# Nanobody contacts along a strand and loop of HslJ

A loop leucine, just past the end of a short strand, lay at the center of the modelled binding site on heat shock protein HslJ from Capnocytophaga. The binder was a 118-residue nanobody (VHH). Binding was never measured, and all structures and effects described here were computed.

Target sequence, possibly a single domain: MKKIKLLLWSTVVVTLSACSSSSPEALEGSWQLTHIDGKPAATGTVLQLNLKDKKVNGNDGCNTFMGMIEKATDKELILSDLATSLMLCENMEQPDLFHAEIQKVKAYHITQKQLVLLDAQGQELLTFEKSTQR

Starting nanobody: QVQLVEYGGGSVQAGGYLRLSCVASGSTSRLATMGWYRQAPGKERELVASIFSNGFADYADSVKGRFTISRDNAKNTVYLQMNSLKPEDTAVYYCAATLGSGTRKIYWGQGTQVTVSS

Predicted complex (target, then binder):
Amino acid sequence: MKKIKLLLWSTVVVTLSACSSSSPEALEGSWQLTHIDGKPAATGTVLQLNLKDKKVNGNDGCNTFMGMIEKATDKELILSDLATSLMLCENMEQPDLFHAEIQKVKAYHITQKQLVLLDAQGQELLTFEKSTQR
Amino acid sequence: QVQLVEYGGGSVQAGGYLRLSCVASGSTSRLATMGWYRQAPGKERELVASIFSNGFADYADSVKGRFTISRDNAKNTVYLQMNSLKPEDTAVYYCAATLGSGTRKIYWGQGTQVTVSS
């Protein structure tokens, strides 16, 4: 009497590659403004994000500005305590619009060299390109 | 609402020095940027210096190296040390402050006269 047991081939090799492509560390560095509310912006507005120190700073084309990164996750960006220097330039239209929009930021996208800041509804507020300087 | 009161104005000879102070009162918990403007007779009001709550300061080119802005956050007070004064520095000096929350509201003091004679 020969009984052959059928060997069950139960090899499920599930390799999960966790790719954290939207790590908040990708926010780190200097960003040049290219669009406000989907419309092209004038050059000269720079946003700097320092995740280690939880600081935001830059120039709005007229004034130096500073603030804090209150929260930065893989999807959320919350800025607080935003303040500007006290200069009055001839054209304040873009500086004023930039600060009105940055107050609304709640979230972000990052792709390759592009940062898009979003409101709570996912509307695009500000679009930046990565600066090559540092 | 924020009220600003300036102190320390006066008359000095060229090459002299003065120290201005400005005390903020009222709803001061969110004061972000403080600074000094000046206005000479027949001229527009111009920025002299501004300072953030973290101590970062900006200066007009005409006063760099001569004037120093500082602040005491616990006292809601901003200072302007004015050295090597020139007749061109003669103006009414106004304290200014903003809450910095994305609205461009500047609070103004009533001003203090600085007169520099040659």

Residues were numbered sequentially along each chain, without an antibody numbering scheme. The leucine, target L86, was surrounded by binder T33, L47, S50 and T98, and its backbone formed a hydrogen bond with binder Y37. In CDR2, F52 covered target M66 and the A83–S85 strand, while F56 also touched that methionine. In CDR3, R104 formed a salt bridge with D96 in a target helix. Each candidate was built from, and compared with, the best design to that point, called the current lead.

## CDR3 beside the target strand

Where T98R was made in CDR3, predicted affinity climbed. The threonine had rested against target L86, whereas the arginine hydrogen-bonded to target T84 and the backbone of S85. Binder T33 also gained contact with that serine. A long side chain rich in hydrogen-bond donors apparently suited the oxygens along this strand, and T98R entered the lead.

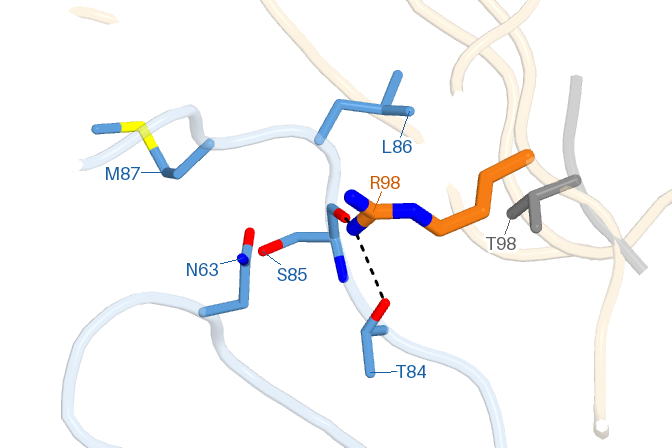
T98R near target T84, S85 and L86, with the old side chain in gray, the new one in orange and target residues in blue. Only one of the repeated predictions is pictured each time, with dashes for its possible hydrogen bonds; the discussion ignores those that don't recur across predictions.

## The edges of the site

The N54R/R104H variant seemed, in the model, to bind less strongly than the current lead. In CDR2, N54 had only grazed target M66, while R54 reached target M68 and formed a salt bridge with D81. In CDR3, H104 still touched target D96 but lacked the arginine's salt bridge, as expected of a shorter, mostly neutral side chain. That loss may have outweighed the new ion pair, although the mutations were not separated. Both were dropped.

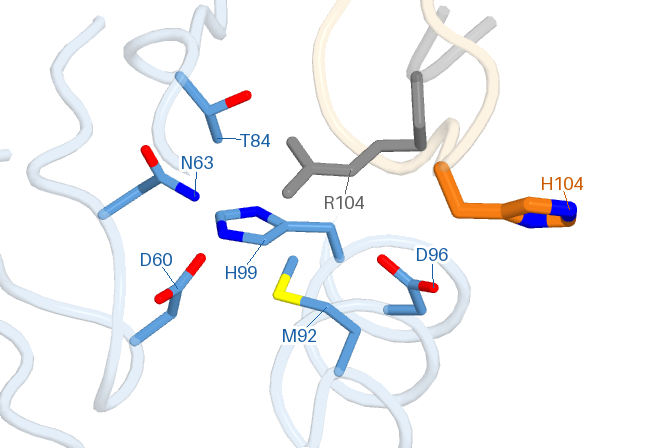
R104H with nearby target residues, including M92, D96 and H99.

G102H was predicted to render the binder neither more nor less potent at binding. The CDR3 glycine had scarcely reached target Q103. The histidine ring lay against it, and binder S101 gained contact with target A83, but this added surface brought no evident benefit. Glycine was kept.

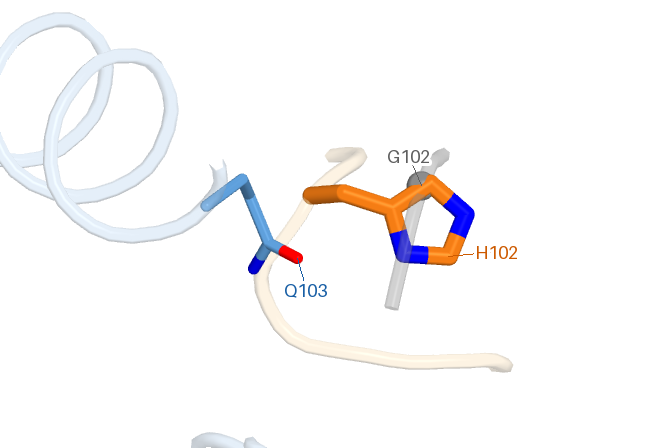
G102H beside target Q103.

Versus the current lead, the G100A variant was predicted to be an equally good binder. Both residues at this CDR3 position only brushed target L82, so the added methyl group apparently found little to bury. Binder Y37 gained contact with target L88, but the mutation was not adopted.

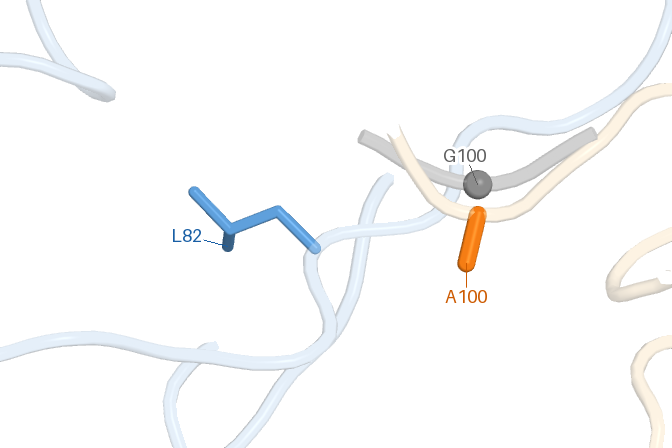
G100A beside target L82.

For this binder, G102N helped predicted binding. Like the glycine, the asparagine made only marginal contact with target Q103, and the differences lay elsewhere. Binder R98 gained contact with target L86 and a hydrogen bond to the M87 backbone, while losing its bond to T84. Binder S101 met target A83, and binder I106 left target L86. Replacing a flexible glycine may have resettled CDR3, but the asparagine's own contacts did not explain the gain. G102N was carried forward.

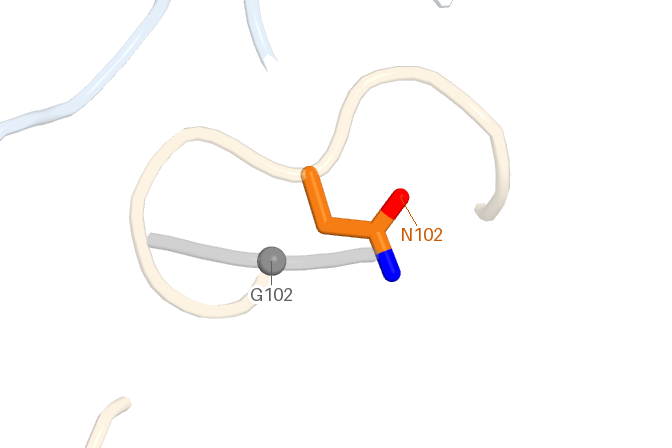
G102N, with the old binder laid onto the new pose and no target residue close enough to be drawn.

## CDR2 and the target hydroxyls

With D58E in CDR2, computed affinity rose. The aspartate had made no persistent contact, whereas the glutamate hydrogen-bonded to target T64 and S85. Its extra methylene probably brought the carboxylate within reach of their hydroxyls. Binder S50 also gained a hydrogen bond to target S85, and binder F52 extended its contact to target T64. D58E joined the lead.

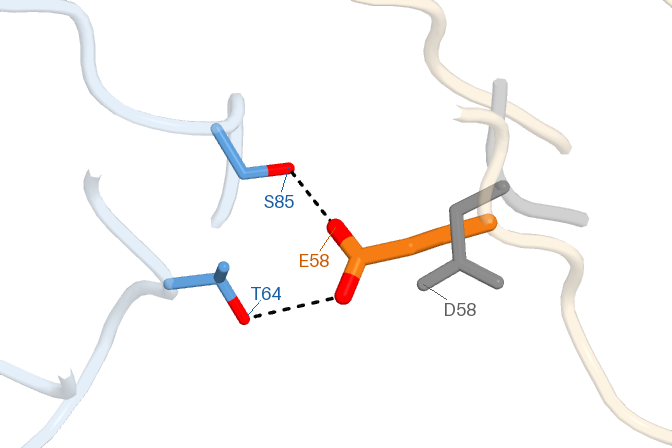
D58E with target T64 and S85.

## The CDR3 backbone

The L99A/K105P variant appeared in the prediction to bind more strongly than the current lead. Neither CDR3 position had lasting contact with the target before or after. Nearby, however, binder R98 regained its hydrogen bond to target T84, and binder N102 bonded to target D96 and lay against H99. Binder A32 lost contact with target A83, as did binder S50 and R98 with target L86. The effect was probably indirect, through loop shape, which proline can restrict, but neither mutation could be credited alone. Both were retained.

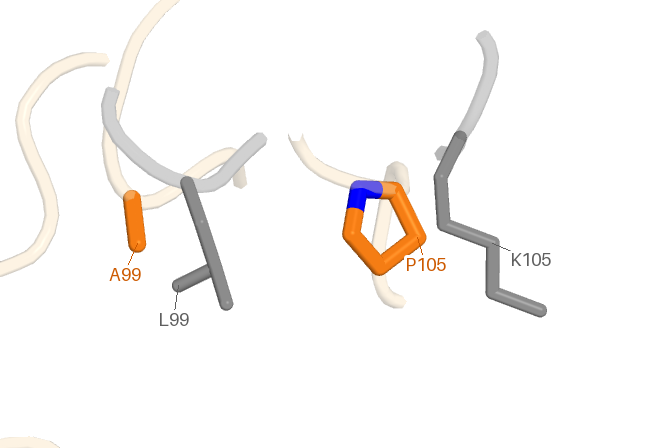
L99A/K105P, with no target residue close enough to be drawn.

## Around the central leucine

S50R rendered the binder far less potent at binding, according to the model. The CDR2 serine had hydrogen-bonded to target S85. With arginine, the nanobody adopted a different pose, in which R50 only skimmed target Q121, G122 and Q123. A long, positively charged side chain probably could not fit this central position, and serine was kept.

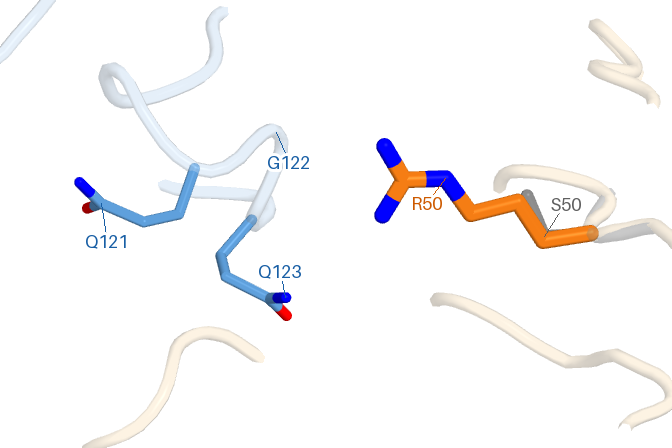
S50R near target Q121, G122 and Q123, with the old binder laid onto the new pose.

Against the current lead, the R98L variant was predicted to be much the weaker binder. Leucine rested against target L86 but could not replace the arginine's hydrogen bonds to T84 and the S85 backbone. The bond from binder S50 to target S85 also disappeared, along with the backbone pairing of binder G100 with target T84. New bonds from binder S101 and N102 to target Q103 did not compensate. Like the original threonine, leucine offered contact with target L86 where hydrogen bonds to the strand seemed more valuable. R98 stayed.

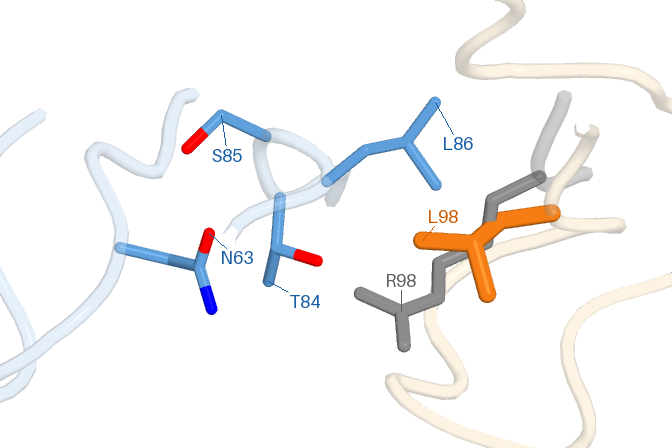
R98L with target N63, T84, S85 and L86.

A96R, at the base of CDR3, severely hindered modelled binding. The alanine had made slight contact with target L86, and the arginine did little more with L86 and L88. Meanwhile, binder I106 lost contact with both leucines, and binder W108 with target L88. The bulky, charged side chain probably disrupted this hydrophobic cluster, and it was rejected.

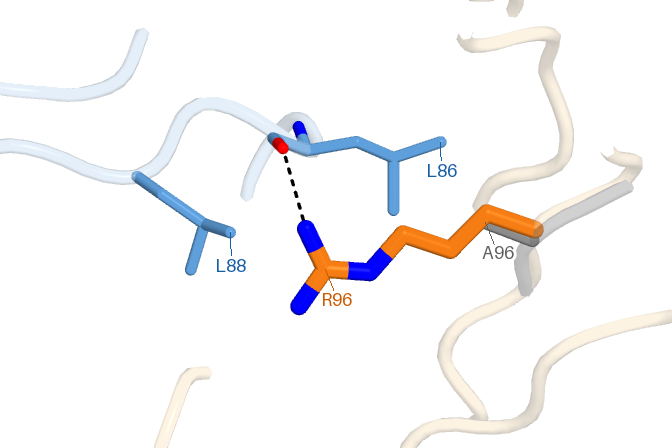
A96R beside target L86 and L88.

## The CDR2 tip

Where N54V was made, predicted affinity was preserved. Valine, like asparagine, only grazed target M66, so its greater hydrophobicity apparently went unused. The lead kept N54.

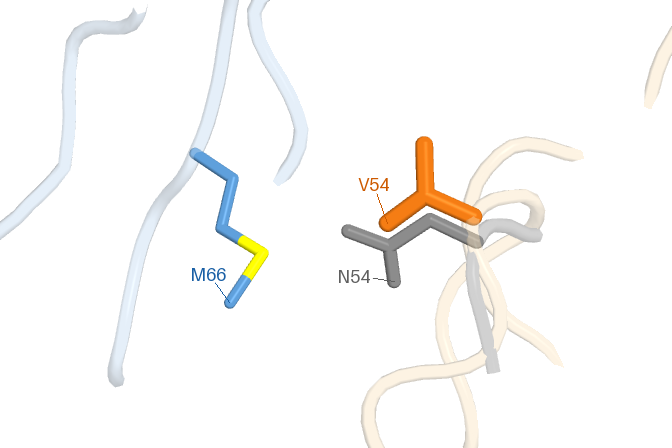
N54V beside target M66.

## CDR3 between strand and helix

The R98L/S101T variant was modelled as binding far less strongly than the current lead. Leucine again exchanged hydrogen bonds to target T84 and S85 for contact with L86. Binder S101 had paired with the target L82 backbone and touched H99, whereas T101 lay against target L82 and Q103 and bonded to the latter. Binder R104 regained its salt bridge with target D96, but the bonds from binder Y37 to the target L88 backbone and from binder S50 to target S85 were lost. Since R98L alone had produced a large predicted loss, S101T evidently failed to rescue it, and its own effect remained unknown. Neither was kept.

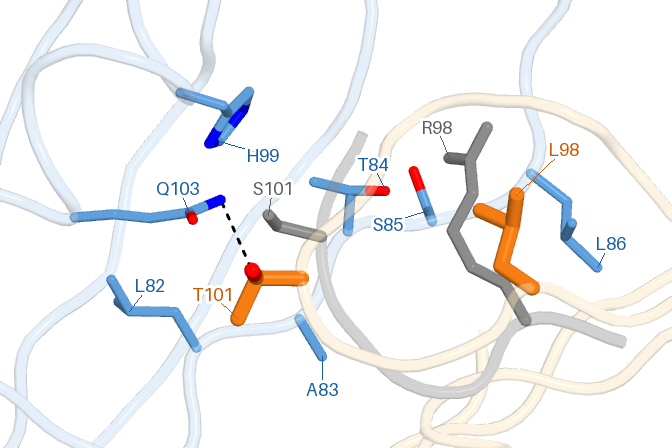
R98L/S101T with target residues including L82–L86, H99 and Q103.

F56Y/N102D made the binder less potent at binding in the prediction. Tyrosine preserved the phenylalanine's contact with target M66. Binder N102 had hydrogen-bonded to target T84 and D96 and touched H99, but D102 held no stable contact. Binder G100 also lost its backbone bond to target T84, and binder T103 left target H99. Aspartate lacks the amide donor and would be repelled by target D96, which made it the likelier cause, although it was not tested alone. The pair was discarded.

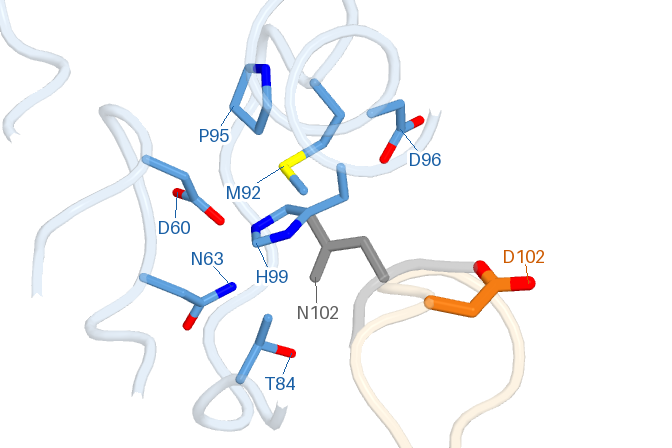
N102D with target residues including T84, D96 and H99.

Versus the current lead, the N102S variant was probably an equally good binder in the model. Serine kept hydrogen bonds to target T84, through a backbone contact, and to D96, although it no longer touched H99. A small, neutral donor thus seemed sufficient here. Asparagine remained in the lead.

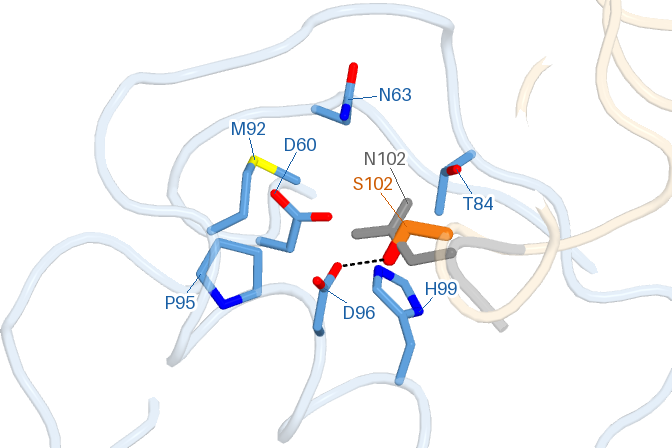
N102S with target residues including T84, D96 and H99.

## Residues facing the target strand

For this binder, A97M in CDR3 was predicted to be binding-neutral. Methionine touched target L86 as lightly as alanine had, suggesting that its bulk lay away from the interface. Binder L31 gained contact with target D81 and binder S50 with target L86, while binder S101 lost its backbone bond to target L82. The mutation was not retained.

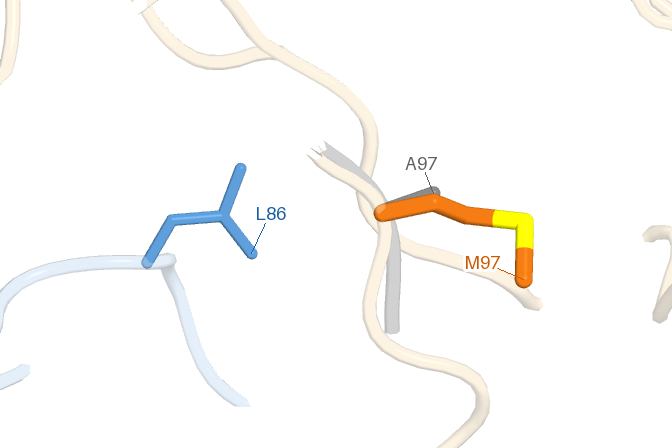
A97M beside target L86.

With F52M, computed affinity fell sharply. The CDR2 phenylalanine had spanned target T64, M66 and A83–S85, whereas methionine gave up T64 and A83. Binder F56 took over contact with target T64, but binder Y37 lost its side-chain contact with target L86, and binder S50 its bond to target S85. A broad, rigid ring probably covered these strands better than a flexible chain could. F52 stayed.

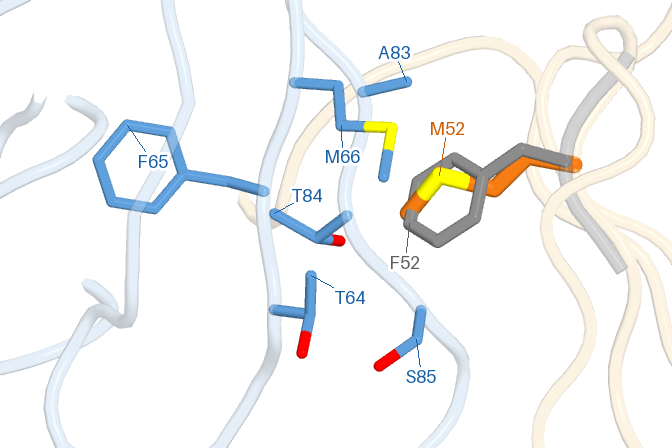
F52M with target T64–M66 and A83–S85.

The S50D variant seemed, by prediction, to bind about as strongly as the current lead. In place of the serine's bond to target S85, aspartate rested against S85 and L86 and hydrogen-bonded to the L86 backbone. Binder A32 regained contact with target A83, but binder E58 lost its bond to target S85. This short polar residue apparently fitted where arginine had not, trading one set of bonds for another. S50 was kept.

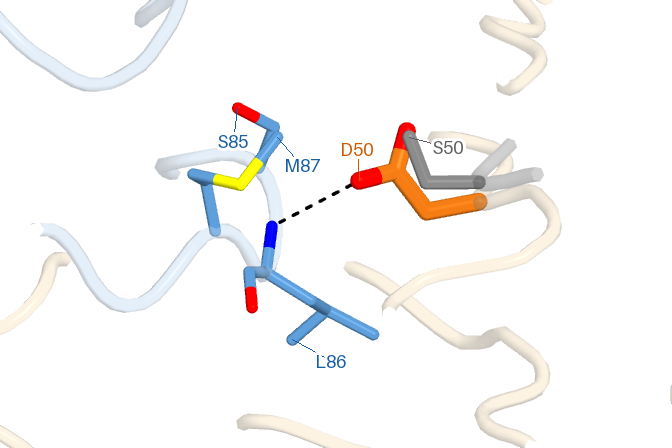
S50D with target S85, L86 and M87.

## The assembled interface

The best design carried D58E/T98R/L99A/G102N/K105P. It was predicted to bind far more strongly than the starting nanobody, and its interface was modelled with confidence.

Final nanobody: QVQLVEYGGGSVQAGGYLRLSCVASGSTSRLATMGWYRQAPGKERELVASIFSNGFAEYADSVKGRFTISRDNAKNTVYLQMNSLKPEDTAVYYCAARAGSNTRPIYWGQGTQVTVSS

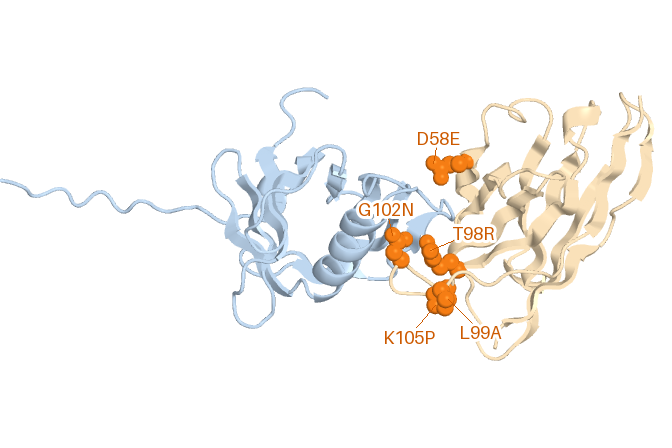
The final complex, with the target in pale blue, the binder in pale orange and side chains that differ from the start as orange spheres.

The predictions favored a binder that hydrogen-bonded along the target's L82–L88 stretch and covered the hydrophobic groups beside it. On the binder, this meant a long donor, arginine, at 98 for target T84 and S85, glutamate at 58 for target T64 and S85, and an aromatic ring at 52 over target M66 and the adjacent strand. Binder T33, Y37, G100 and S101 supplied further bonds to the target backbone, while binder L47, I106 and W108 covered target L86–L88.

They also favored a short polar residue at binder position 50 and alanine over arginine at 96. A small, neutral donor at 102 suited target T84 and D96, with the A99/P105 pair apparently supporting the loop. Arginine at binder position 50 or 96, leucine at 98 and methionine at 52 were strongly disfavored, as was, less certainly, a negative charge at 102. Enlarging lightly contacting residues, as in A97M and G100A, offered no predicted gain.